# Side-chain swaps in a minibinder against a Clostridium single-stranded DNA-binding protein

The target was single-stranded DNA-binding protein from Clostridium.

Target sequence: MNKVLLVGNLTRDPEINYSKDKGVPYTKCTLAVDNKITKITHFIPFVIFDKSAEALCEYAKKGSKIGITGYIKTNSFSRNDSTIYSTDIIAETFEFINYSKKSVTTKESEKLEIVSNDAIPF

Starting binder sequence: SNYAYFSREQLRQALNQPEVMAKMDQKEREAFADDAKALGDPELYNRLKAAVEYYKKLAEEQQ

Folding the sequences together gives this model.
């Protein structure tokens, strides 16, 4: 099993890119992930492809709280007679995380404006 | 506004982790500087802008 689950806030507005070979849409983002026990924020890069990349870039912005599911991918390539190794997080799915100490007022269907405020922190 | 997307402590943690700062692109570093500006913290803003310029210069030197 190779699975990654992260919840955090985007560090900037996502921007769509397209691969040179096949024009596959992708975006590279970073999540700020807090550890409540250590008080350390981990800044974790990830990449997402295809329709999920387009959706993330269209609907998310800096500070958006999202959950991602994905996997770890290892890569290597040659550079100047050396081998460079990288470990990357590939996101397969994402979802907006909606929670608020202010918006726990009603069932999800009844307080639209309050729920939408909590889905996008600022 | 106290609702800049990231806190002063989070921005300091990013600055104190040079590997993290190096992995980010310039727009990410600029986004951190924008948060320091929104927080009204000119010292932190200047540190973040200095990081933006440092990595911009490195990228130009490496082409």
């Amino acid at each position: 099993m190779n699975k990654v689950l992260l919840v955090g806030n985007l560090t900037r507005d996502p921007e769509i890119n397209y691969s040179k070979d096949k024009g596959v849409p992708y975006t590279k983002c970073t999540l700020a992930v807090d550890n409540k026990i250590t008080k350390i924020t981990h800044f974790i890069p990830f990449v997402i492809f295809d329709k999920s990349a387009e959706a993330l870039c269209e609907y998310a912005k800096k500070g958006s709280k999202i959950g991602i599911t994905g996997y770890i991918k290892t890569n290597s390539f040659s550079r100047n007679d050396s081998t460079i190794y990288s470990t990357d997080i590939i996101a397969e799915t994402f979802e907006f995380i909606n929670y608020s100490k202010k918006s726990v007022t009603t069932k999800e269907s009844e307080k639209l404006e309050i729920v939408s405020n909590d889905a996008i922190p600022f | 506004s106290n609702y800049a997307y990231f806190s002063r402590e989070q921005l300091r943690q990013a600055l104190n982790q040079p590997e993290v700062m190096a992995k980010m692109d310039q727009k990410e570093r600029e986004a951190f500087a924008d948060d320091a500006k929104a927080l009204g913290d000119p010292e932190l803003y200047n540190r973040l802008k200095a990081a933006v310029e440092y990595y911009k210069k490195l990228a130009e030197e490496q082409q």

All structures and binding outcomes here were computed, not measured.

## Round 1: tyrosine 3 to aspartate

Swapping tyrosine 3 to aspartate made no clear difference to predicted binding. Neither side chain kept a steady hold on the target from this binder loop. The binder's Gln17 and Glu28 gained hydrogen bonds to the target backbone at Thr41 and Thr30, respectively, without evident benefit. The starting design remained the parent.

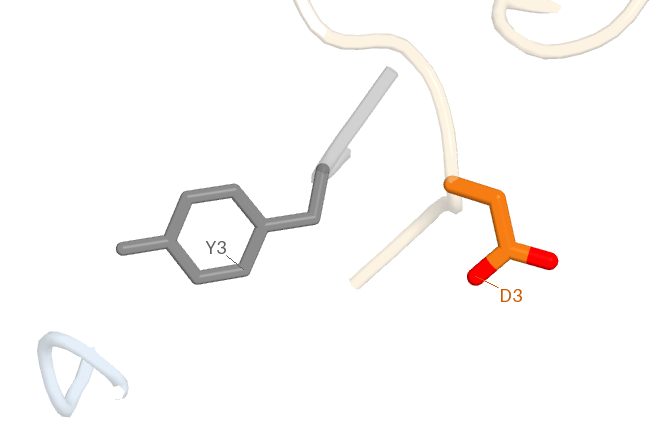
Tyrosine 3 (gray) to aspartate (orange), with the old binder overlaid on the new pose; target residues, blue in other close-ups, are too distant to appear. Here and below, any dashes link polar atoms that lie close in one sampled model; some don't hold up in repeat predictions, and the text doesn't count them.

## Round 2: glutamate 28 to methionine

The glutamate 28 to methionine variant showed reduced predicted binding. In the parent's third helix, Glu28 hydrogen-bonded to target Thr11 and Thr30 and lay against Arg12. The variant could not be placed reliably and was dropped. Methionine presumably could not replace the carboxylate's hydrogen bonds.

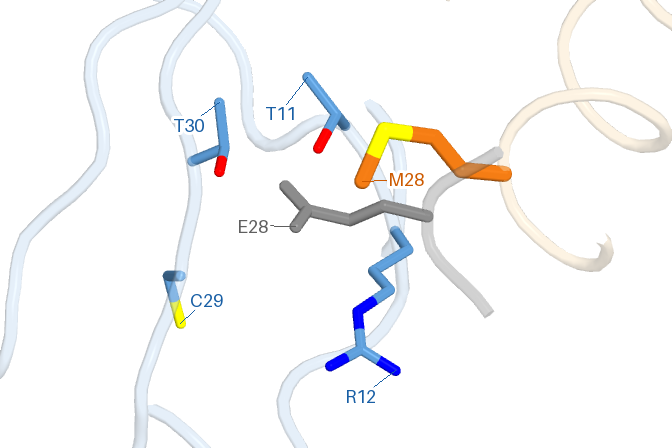
Glutamate 28 to methionine, with target Thr11, Arg12, Cys29 and Thr30.

## Round 3: glutamate 28 to lysine

After the swap of glutamate 28 to lysine, the binder was expected to bind more loosely. Its position on the target was again uncertain. Like methionine, lysine lacked the carboxylate that engaged target Thr11 and Thr30, and its positive charge may also have repelled target Arg12. Glu28 stayed.

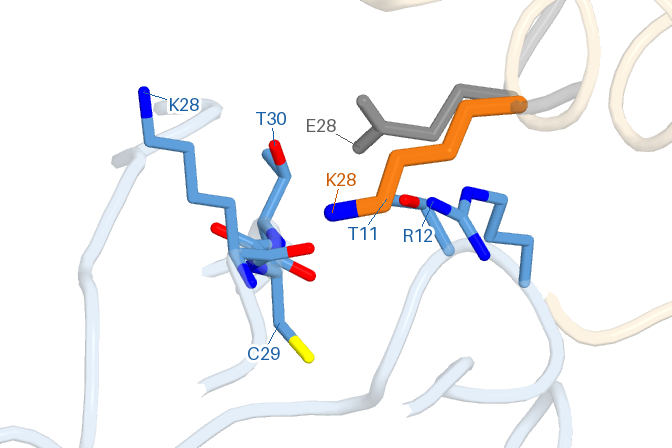
Glutamate 28 to lysine, overlaid on the parent's pose, near target Thr11, Arg12 and Thr30.

## Round 4: phenylalanine 6 to aspartate

For phenylalanine 6 to aspartate, the prediction was weaker binding. Phe6, in a binder loop, rested against target Asn9, Thr11 and Ala32, whereas the variant had no dependable bound arrangement. A short, charged side chain was probably a poor substitute for the ring covering this patch, and Phe6 was retained.

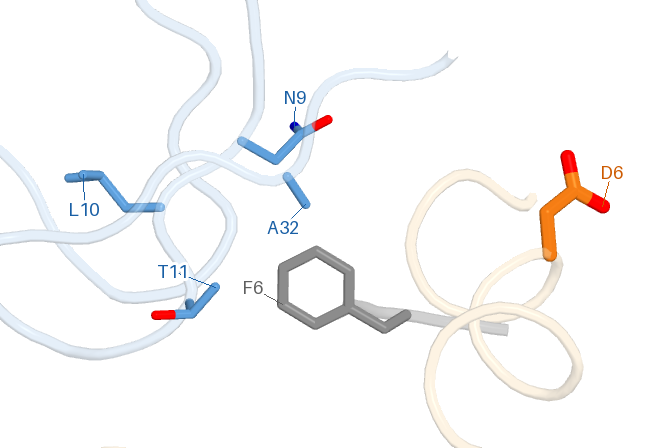
Phenylalanine 6 to aspartate, overlaid on the parent's pose, with target Asn9, Leu10, Thr11 and Ala32.

## Round 5: alanine 14 to valine

The alanine 14 to valine variant showed improved binding in the model and became the parent. Both residues touched target Phe43 from the binder's first helix, but valine probably buried more of the ring. The binder's Gln17 also gained hydrogen bonds to the target backbone at Thr41 and Phe43, and its Glu28 settled against target Thr11.

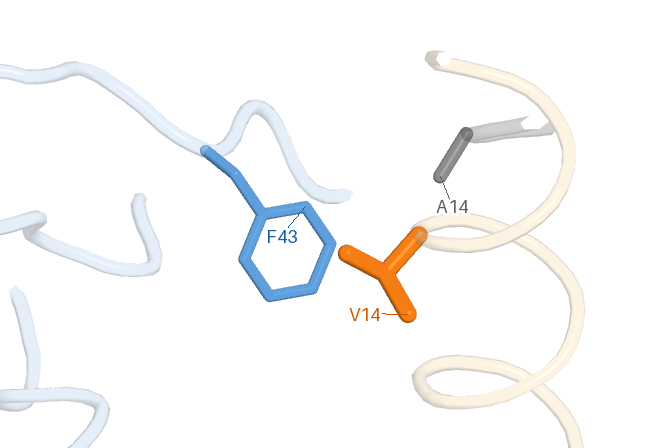
Alanine 14 to valine, with target Phe43.

## Round 6: valine 20 to alanine

After the swap of valine 20 to alanine, the binder was predicted to bind much more tightly. Val20, in the binder's second helix, had contacted target Phe43, while alanine met both Phe43 and Pro45. The smaller side chain may have let the helix sit closer to the target strand. The swap was carried forward.

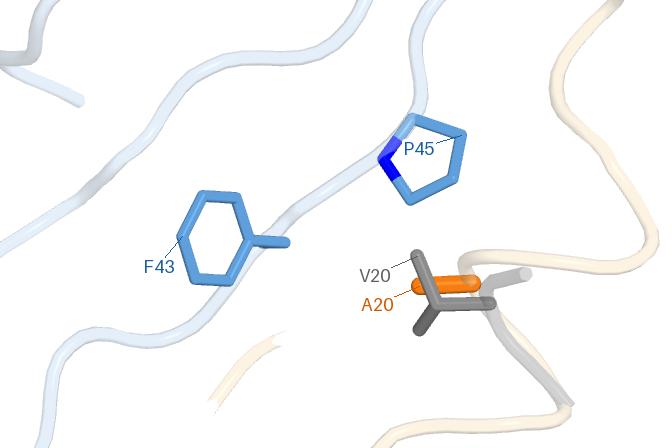
Valine 20 to alanine, with target Phe43 and Pro45.

## Round 7: alanine 20 to arginine

For alanine 20 to arginine, the computed result was far weaker binding. Arginine only grazed target Phe43 and left Pro45, as did the binder's Lys23. Hydrogen bonds from binder Gln10 to target Thr41 and from binder Gln17 to the target's Phe43 backbone also disappeared. The long, charged side chain seemed not to fit, and Ala20 stayed.

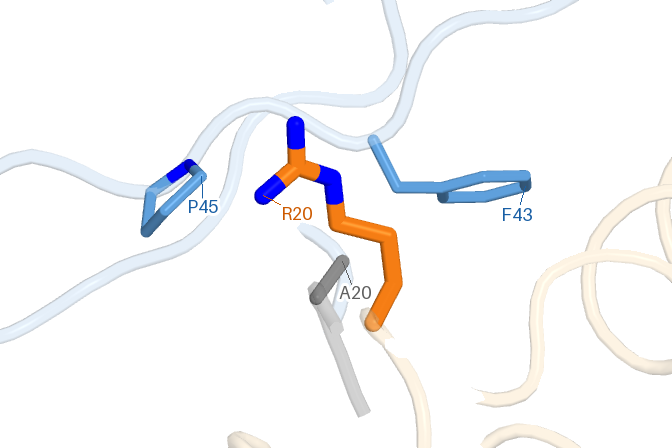
Alanine 20 to arginine, with target Phe43 and Pro45.

## Round 8: phenylalanine 32 to methionine

The phenylalanine 32 to methionine variant showed essentially unchanged predicted binding. From the third helix, methionine contacted target Thr11 and Phe43 as phenylalanine had, suggesting that a nonpolar chain could stand in for the ring. The binder shifted, its Met24 reaching target Phe43 and its Ala20 leaving target Pro45. The parent was kept.

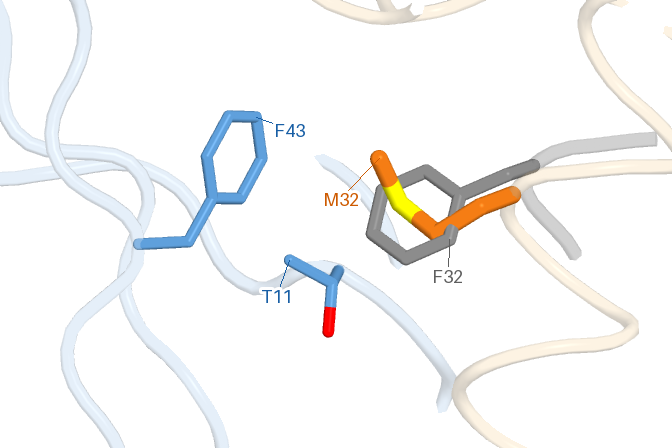
Phenylalanine 32 to methionine, with target Thr11 and Phe43.

## Round 9: methionine 24 to leucine

After the swap of methionine 24 to leucine, looser binding was predicted. This loop position still touched target Thr30, and binder Gln13 and Asp25 gained packing against target Thr41 and Arg12, respectively. However, binder Gln10 and Gln17 lost their respective hydrogen bonds to target Thr41 and the Phe43 backbone, and binder Ala20 left target Pro45. Branched leucine may have nudged its neighbors out of place. Met24 was retained.

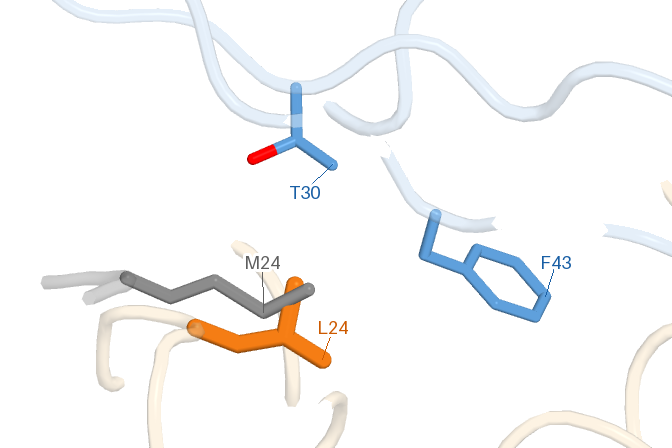
Methionine 24 to leucine, with target Thr30 and Phe43.

## Round 10: glutamine 13 to serine

For glutamine 13 to serine, the prediction was much weaker binding. Gln13, in the binder's first helix, hydrogen-bonded to the target backbone at Lys39 and Thr41 and leaned on Ile40. Serine merely brushed target Ile40, Thr41 and Phe43, and the binder moved. Serine was probably too short to bridge the same backbone groups, and Gln13 stayed.

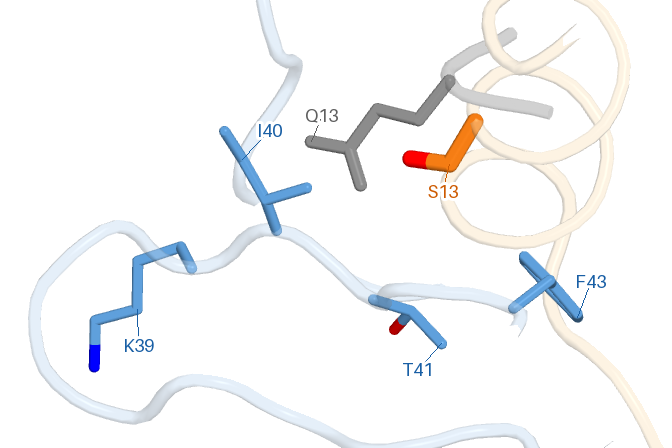
Glutamine 13 to serine, with target Lys39, Ile40, Thr41 and Phe43.

## Round 11: tyrosine 5 to valine

The tyrosine 5 to valine variant showed improved predicted binding and became the parent. Tyr5, in a binder loop, had lain against target Lys62, Gly63 and Lys107, with a backbone hydrogen bond to Lys107. Valine kept only the Lys62 and Gly63 contacts, so the contacts did not explain the gain.

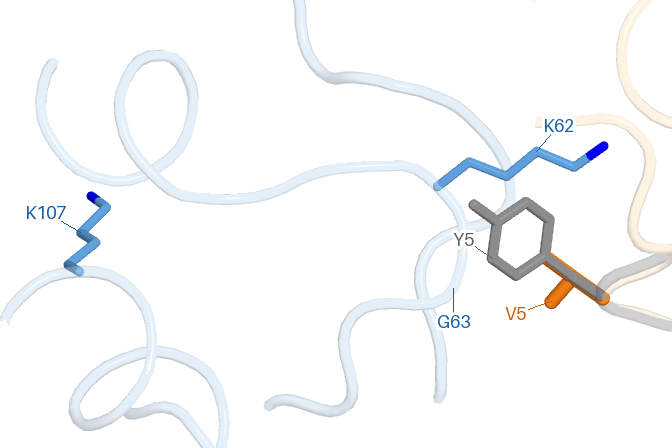
Tyrosine 5 to valine, with target Lys62, Gly63 and Lys107.

## Round 12: phenylalanine 32 to histidine

After the swap of phenylalanine 32 to histidine, the binder was expected to bind far more loosely. Histidine still touched target Thr11 and Phe43. Binder Met24 traded target Thr30 for Phe43, and binder Lys27 no longer sat near the like charge of target Arg12. Since methionine had been tolerated here, the likely cost was burying a polar ring. Phe32 was kept.

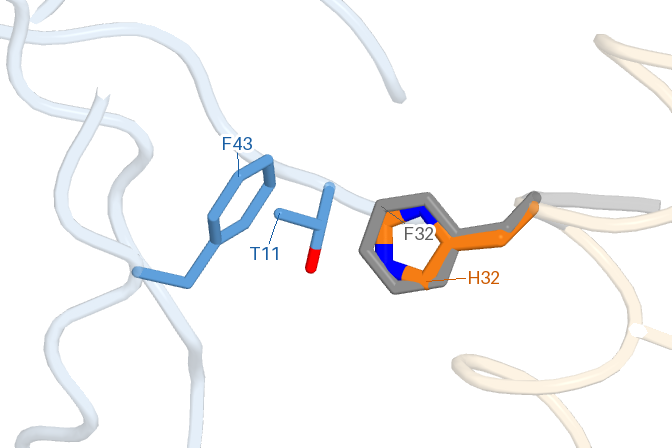
Phenylalanine 32 to histidine, with target Thr11 and Phe43.

## Round 13: aspartate 35 to tyrosine

For aspartate 35 to tyrosine, the computed result was much weaker binding. This third-helix position exchanged a salt bridge with target Lys62 for a hydrogen bond to the target's Thr11 backbone. Binder Phe6 reached target Phe43, but binder Val5 and Lys27 parted from target Gly63 and Arg12, respectively. The new contacts apparently could not repay the lost charge pair, and Asp35 stayed.

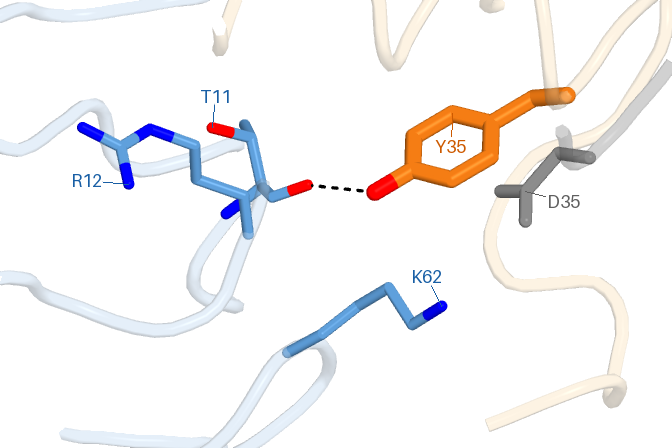
Aspartate 35 to tyrosine, with target Thr11, Arg12 and Lys62.

## Round 14: glutamine 17 to serine

The glutamine 17 to serine variant showed sharply reduced predicted binding. From a binder loop, Gln17 had hydrogen-bonded to the target backbone at Thr41 and Phe43, whereas serine scarcely reached Phe43. Glutamine's length and its amide, which both donates and accepts hydrogen bonds, probably suited this strand. The parent was unchanged.

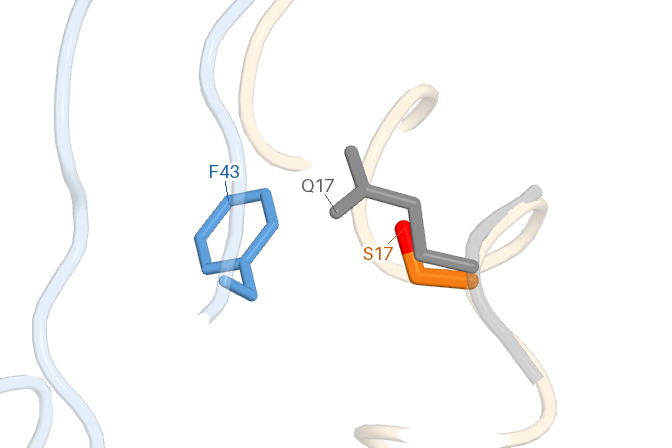
Glutamine 17 to serine, with the old binder overlaid on the new pose, beside target Phe43.

## Round 15: glutamine 13 to serine

After the swap of glutamine 13 to serine in the parent carrying Val5, far looser binding was predicted. Serine bonded to the target's Thr41 backbone this time, but lacked glutamine's contacts with target Lys39 and Ile40. Binder Gln10 lost its hydrogen bond to target Thr41, and binder Val5 left target Gly63. Reach again appeared to matter, and Gln13 was retained.

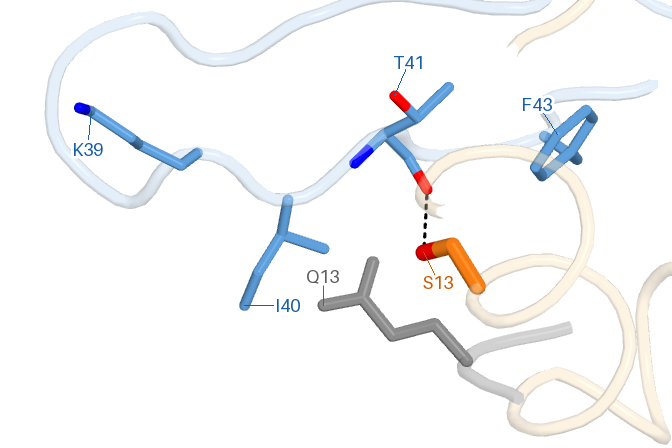
Glutamine 13 to serine, beside target Lys39, Ile40, Thr41 and Phe43.

## Round 16: alanine 20 to glutamine

For alanine 20 to glutamine, the prediction was far weaker binding. Glutamine only skimmed target Phe43 and Pro45, where alanine had nestled, and binder Lys23 lost its salt bridge with target Asp88. With valine and arginine also inferior to alanine, size seemed the common problem. Ala20 stayed.

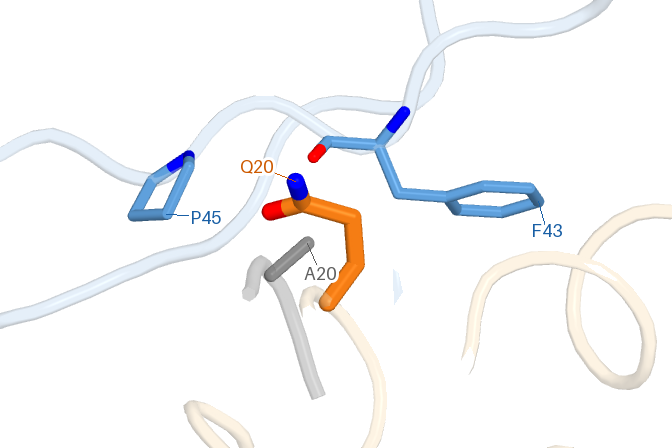
Alanine 20 to glutamine, with target Phe43 and Pro45.

## The combined swaps at positions 5, 14 and 20

The best design combined tyrosine 5 to valine, alanine 14 to valine and valine 20 to alanine. It was predicted to bind far better than the starting design, and its interface was modelled with confidence.

Final binder sequence: SNYAVFSREQLRQVLNQPEAMAKMDQKEREAFADDAKALGDPELYNRLKAAVEYYKKLAEEQQ

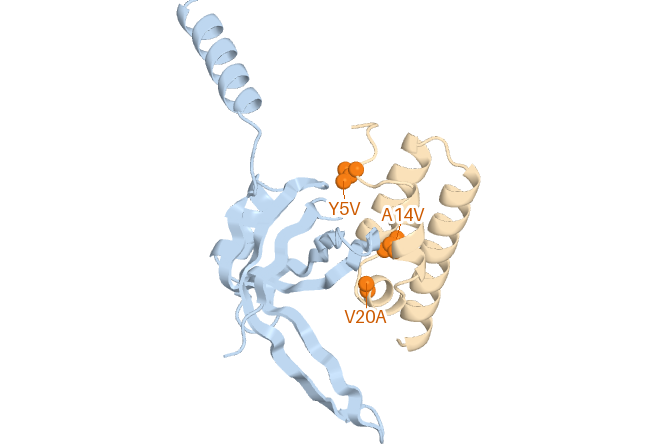
The final complex, with the target pale blue, the binder pale orange and the swapped side chains as orange spheres.

## What the predictions favored

Around target Phe43, the predictions favored nonpolar binder side chains of suitable size: valine over alanine at 14, alanine over the larger residues tried at 20, and phenylalanine or methionine at 32. In the binder's loops, they preferred valine at 5, phenylalanine at 6 and methionine at 24.

The favored polar residues offered reach or complementary charge. Binder Gln13 and Gln17 bonded to the target backbone between Lys39 and Phe43, binder Glu28 engaged target Thr11 and Thr30, and binder Asp35 paired with target Lys62. The binder's Gln10 added hydrogen bonds and its Lys23, Asp25 and Lys27 added salt bridges, although these positions were never varied.

In the binder, the predictions argued against bulk at 20, shortening either Gln13 or Gln17, removing the acids at 28 or 35, leucine at 24, and polar replacements at 6 or 32.